Q: The target is a TonB C-terminal domain-containing protein from Xanthomonadaceae, with this sequence: MPMQGQMPPPRYPSAALRRGDAGDVVVRVDVDAAGNPGGVTLVQRSGSRDLDRAAMEAVRHWRFHPAQRNGQPIAGSLDIPFEFKPAQ

The starting design is a 90-residue minibinder: SQKAYEAAFANGKMNEPKKKFVKLMPEALKKEAADNFSNLIRVANENLKEEKDEKDKKLLRKHYAMQFAELVEKYKAKKKEVLAEEAAAQ

Where do they meet?

A: The binder's third and fourth helices lie against the target's proline-rich stretch from Gln4 to Pro13, the helix bearing Ser14, Leu17 and Arg18, and the tail from Lys85 to Gln88. All structures and changes in binding here are predictions, not measurements. Each trial alters the template, meaning the best design so far.

Q: What does Leu40Phe do in the binder's third helix?

A: Predicted affinity decreases sharply. Leu40 rests against the target's Pro9, and with phenylalanine the complex cannot be modelled reliably. The ring may be too bulky for that space.

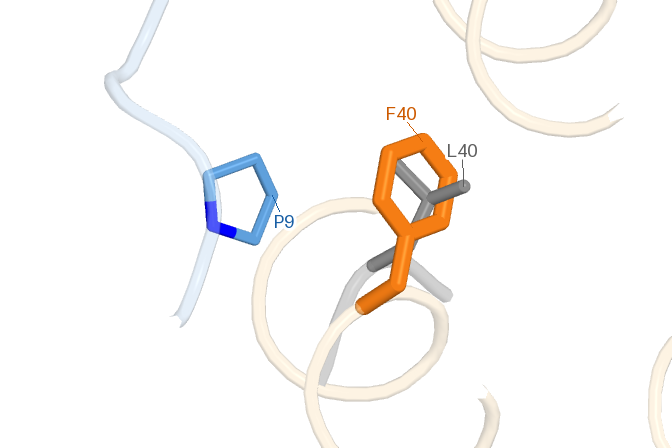
Leu40Phe, with the old side chain in gray, the new one in orange and the target's Pro9 in blue. Here and below, any dashes link polar atoms that lie close in one sampled model; the discussion ignores those that don't recur across predictions.

Q: And Met66Gln, in the fourth helix?

A: It comes out level in the prediction, so methionine stays. Met66 lies against the target's Lys85, whereas glutamine only grazes its Gln88. That methionine contact seems dispensable.

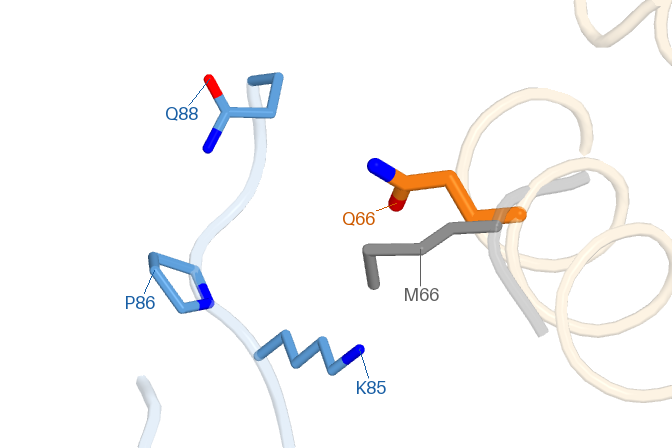
Met66Gln beside the target's Lys85, Pro86 and Gln88.

Q: What about Val43Trp, in the third helix?

A: It underperforms badly in silico. Val43 nestles against the target's Pro9 and Arg11, and the tryptophan variant has no dependable placement. A large indole probably keeps the helix from settling against the target.

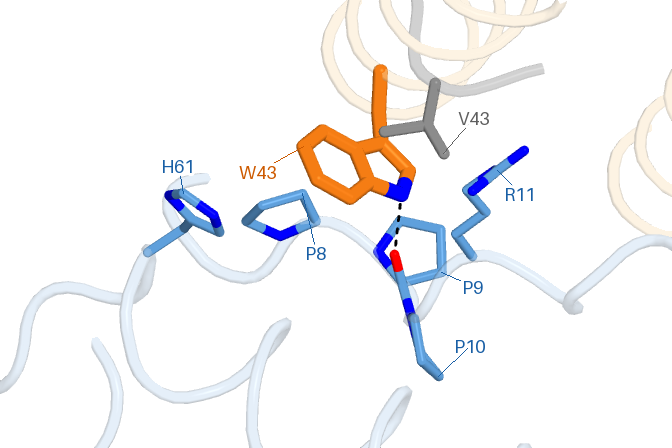
Val43Trp with the target's Pro8 to Arg11 and His61.

Q: And Val43Glu?

A: This also comes out far behind in the prediction, again without a trustworthy structure. Glutamate is longer than valine and charged, which may suit the proline surface poorly, even with the target's Arg11 nearby.

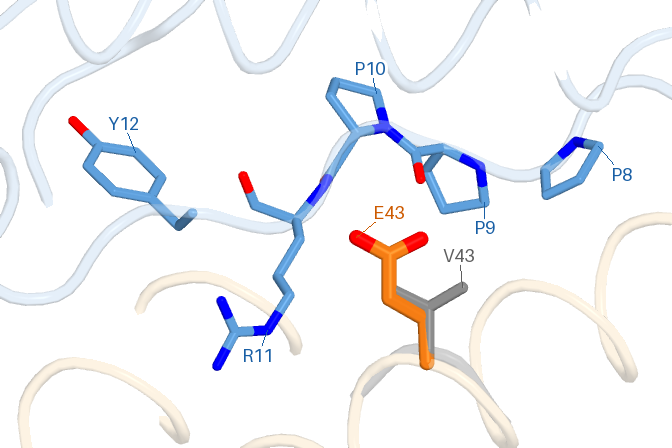
Val43Glu overlaid on the template's pose, with the target's Pro8 to Tyr12.

Q: What happens with Glu51His, in the loop between those helices?

A: Predicted affinity is about unchanged, and glutamate stays. Both side chains hydrogen-bond to the target's Ser14, so that bond apparently needs no negative charge. Histidine also leans on the serine, while the binder's Asp56 loses its packing against the target's Arg18.

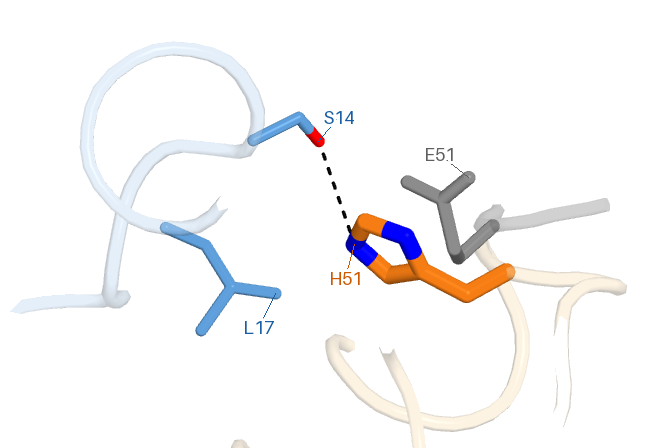
Glu51His near the target's Ser14 and Leu17.

Q: How does Asn47Gln fare, in the third helix?

A: It outperforms the starting design in silico and becomes the template. Both amides lie against the target's Arg11 and hydrogen-bond to its Tyr12 backbone. Elsewhere, the binder's Asp56, Leu59 and His63 gain contacts with the target's helix, while Leu40 and Met66 lose theirs with the target's Pro9 and Lys85. The extra methylene may let the binder shift while keeping the backbone bond.

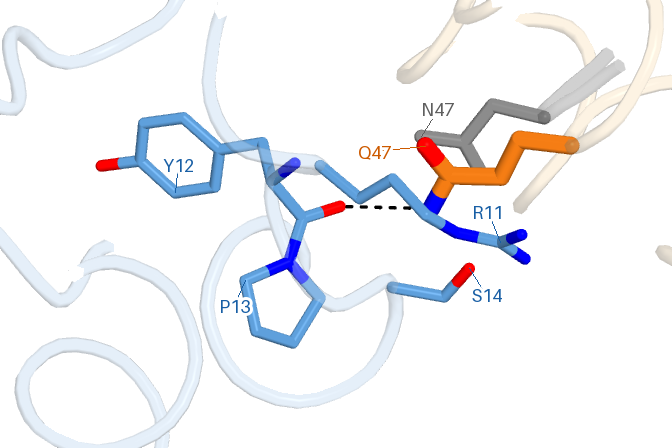
Asn47Gln with the target's Arg11 to Ser14.

Q: What about reversing a charge in the fourth helix with Lys62Glu?

A: The prediction is roughly a tie, so lysine remains. Lys62 touches the target's Gln88 and glutamate finds no lasting partner, suggesting that this contact adds little.

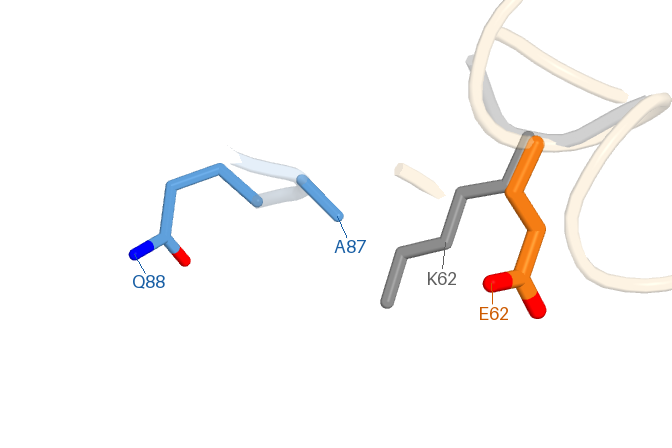
Lys62Glu beside the target's Ala87 and Gln88.

Q: And Tyr64Met, on the same helix?

A: Predicted affinity decreases steeply. Tyr64 hydrogen-bonds to the target's Tyr12 backbone, while methionine, lacking the hydroxyl, holds no stable contact. The binder's Leu59 also parts from the target's Leu17. The missing bond is a likely cause, though the ring may matter too.

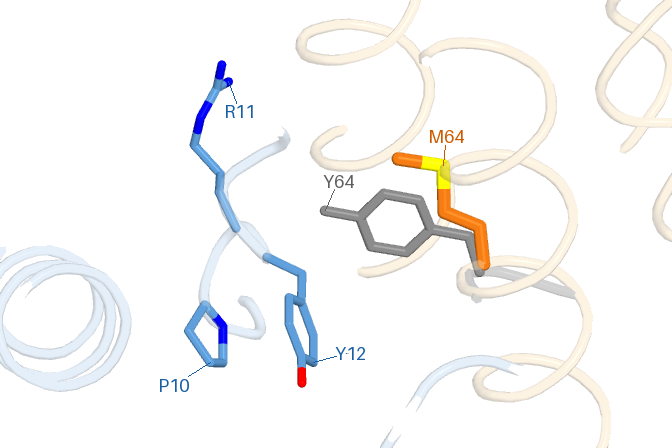
Tyr64Met with the target's Pro10, Arg11 and Tyr12.

Q: What does Leu60Tyr do, one turn earlier?

A: It comes out behind in the prediction. Leu60 meets the target's Leu17. Tyrosine keeps that contact, packs against the target's Tyr12 and Ser14, and hydrogen-bonds to both their backbones. The binder's Leu40 and Met66 regain contacts too, but its Glu51, Asp56 and Leu59 lose some with the target's helix. Fitting the ring in may cost more than the new bonds repay.

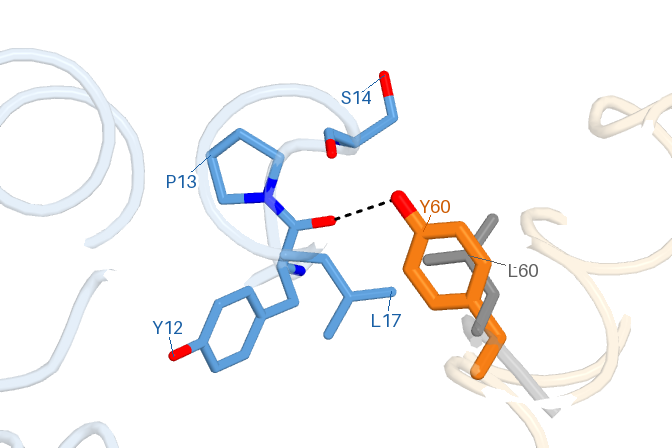
Leu60Tyr among the target's Tyr12, Pro13, Ser14 and Leu17.

Q: And Lys78Arg, farther along the fourth helix?

A: Predicted affinity holds about steady, and the substitution is not kept. Neither side chain has a persistent contact with the target.

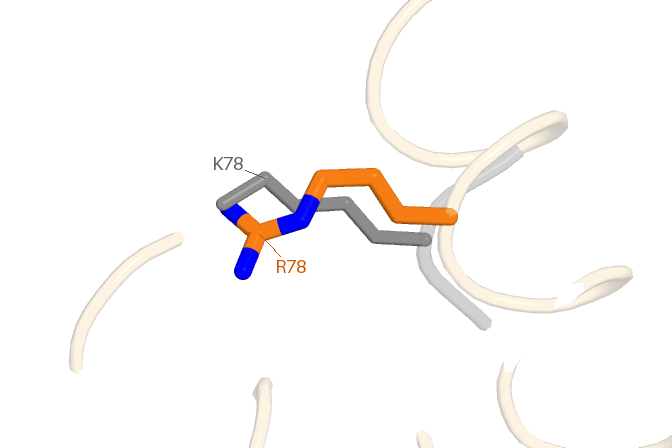
Lys78Arg, with no target residue close enough to draw.

Q: What does Val43Trp do with Gln47 in place?

A: Once more it underperforms heavily in silico. Valine's fit against the target's Pro9 and Arg11 gives way to an uncertain complex, so Gln47 does not appear to make room for tryptophan.

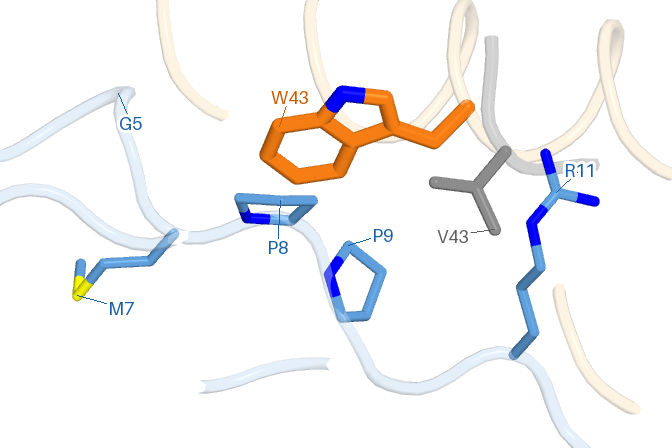
Val43Trp with the target's Gly5, Met7, Pro8, Pro9 and Arg11.

Q: How about His63Val, in the fourth helix?

A: Predicted affinity increases, and Val63 joins Gln47 in the template. Like histidine, valine sits against the target's Tyr12 and Leu17, and a compact nonpolar group plausibly suits that greasy patch better than a polar ring. The binder's Met66 also recovers its contact with the target's Lys85, while Asp56 loses its contact with the target's Ser14.

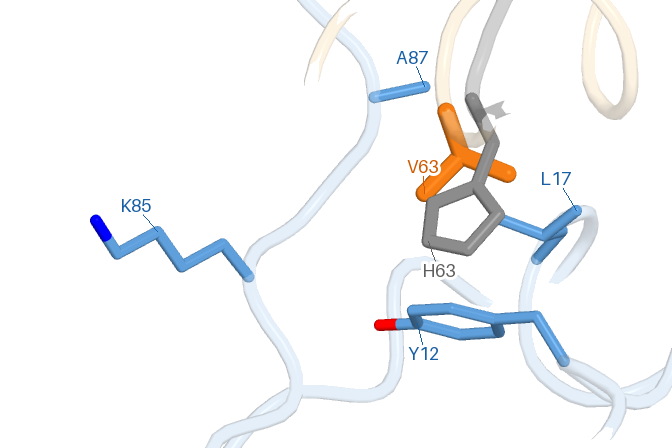
His63Val with the target's Tyr12, Leu17, Lys85 and Ala87.

Q: What follows from Gln47Ile?

A: It comes out far behind in the prediction. Glutamine's contacts with the target's Arg11 and Tyr12 give way to no credible bound arrangement. Isoleucine's side chain cannot make the backbone hydrogen bond that asparagine and glutamine share, which may explain the loss.

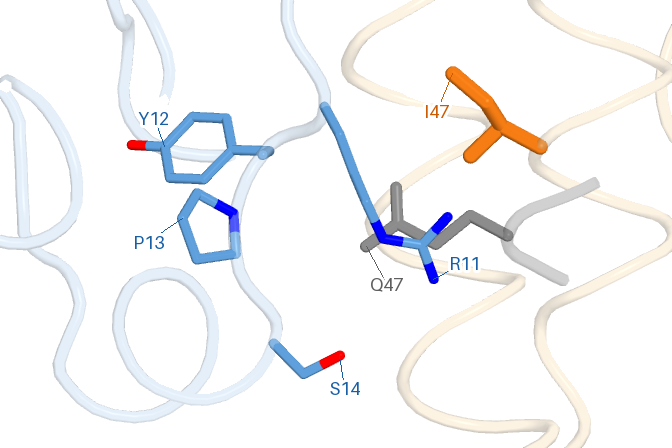
Gln47Ile beside the target's Arg11 to Ser14.

Q: And Asn39Ile, in the third helix?

A: It underperforms by a wide margin in silico. Asn39 hydrogen-bonds to the target's Gly5 backbone and rests on its Pro8. Isoleucine touches both but lacks the bond, a probable reason for the drop. The binder's Asp35 and Val43 also lose the target's Gly5 and Arg11, respectively, although Val63 reaches the target's Ala87.

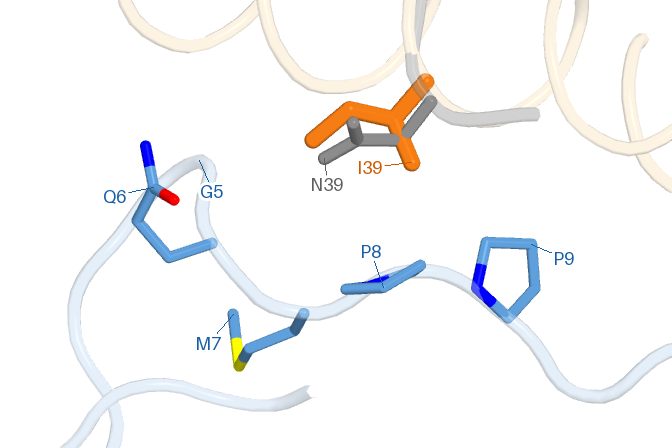
Asn39Ile along the target's Gly5 to Pro9.

Q: What does Leu60Ile do?

A: It comes out ahead in the prediction and is carried into the template. Leucine lies against the target's Leu17, whereas isoleucine only brushes that residue and Ser14, so local contacts do not explain the gain. The binder's Lys62, Val63 and Met66 add contacts with the target's Pro86 or Ala87, so the helix may sit better against the tail.

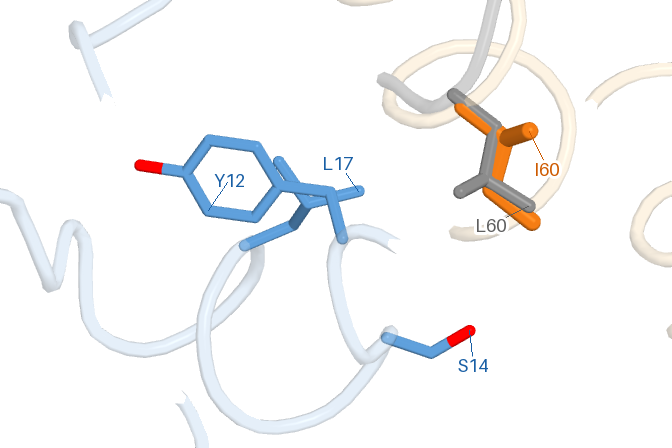
Leu60Ile near the target's Tyr12, Ser14 and Leu17.

Q: And Asn39Val?

A: Predicted affinity decreases, so asparagine stays. Valine keeps the contact with the target's Pro8 but, like isoleucine, gives up the bond to its Gly5, again the likely cost. Nearby, the binder's Val43 picks up the target's Pro8, while Leu40 leaves the target's Pro9.

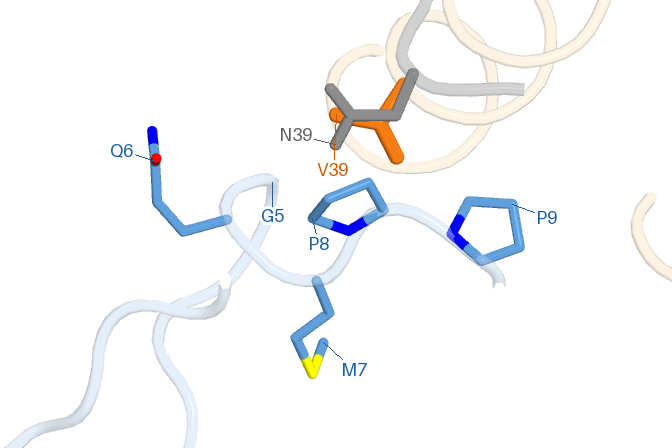
Asn39Val along the target's Gly5 to Pro9.

Q: Which design is best overall?

A: The one carrying Asn47Gln, Leu60Ile and His63Val, which far outperforms the start in silico and has a confidently modelled interface: SQKAYEAAFANGKMNEPKKKFVKLMPEALKKEAADNFSNLIRVANEQLKEEKDEKDKKLIRKVYAMQFAELVEKYKAKKKEVLAEEAAAQ

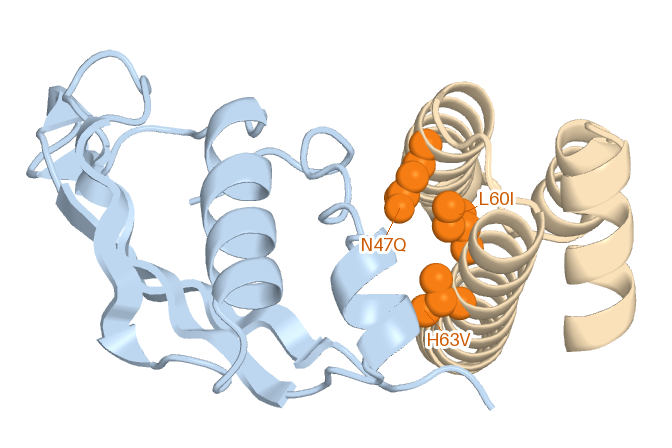
The final complex, with the target pale blue, the binder pale orange and the side chains from Asn47Gln, Leu60Ile and His63Val as orange spheres.

Q: What does this target want from a binder?

A: The predictions favor side chains that hydrogen-bond to its backbone: the binder's Asn39 to the target's Gly5, and Gln47 and Tyr64 to the target's Tyr12. Around these they favor modest aliphatic groups, with the binder's Leu40 and Val43 against the target's Pro9, Val63 against the target's Tyr12 and Leu17, and Ile60 alongside. The binder's Glu50, Asp56 and Glu70 form salt bridges with the target's Arg11, Arg18 and Lys85, though no trial tests them. Binder positions 51, 62, 66 and 78 tolerate the substitutions tried.

The predictions disfavor aromatic bulk at binder positions 40, 43 and 60, glutamate at 43, and nonpolar replacements at 39, 47 and 64. As Leu60Tyr shows, extra contacts alone need not raise predicted affinity.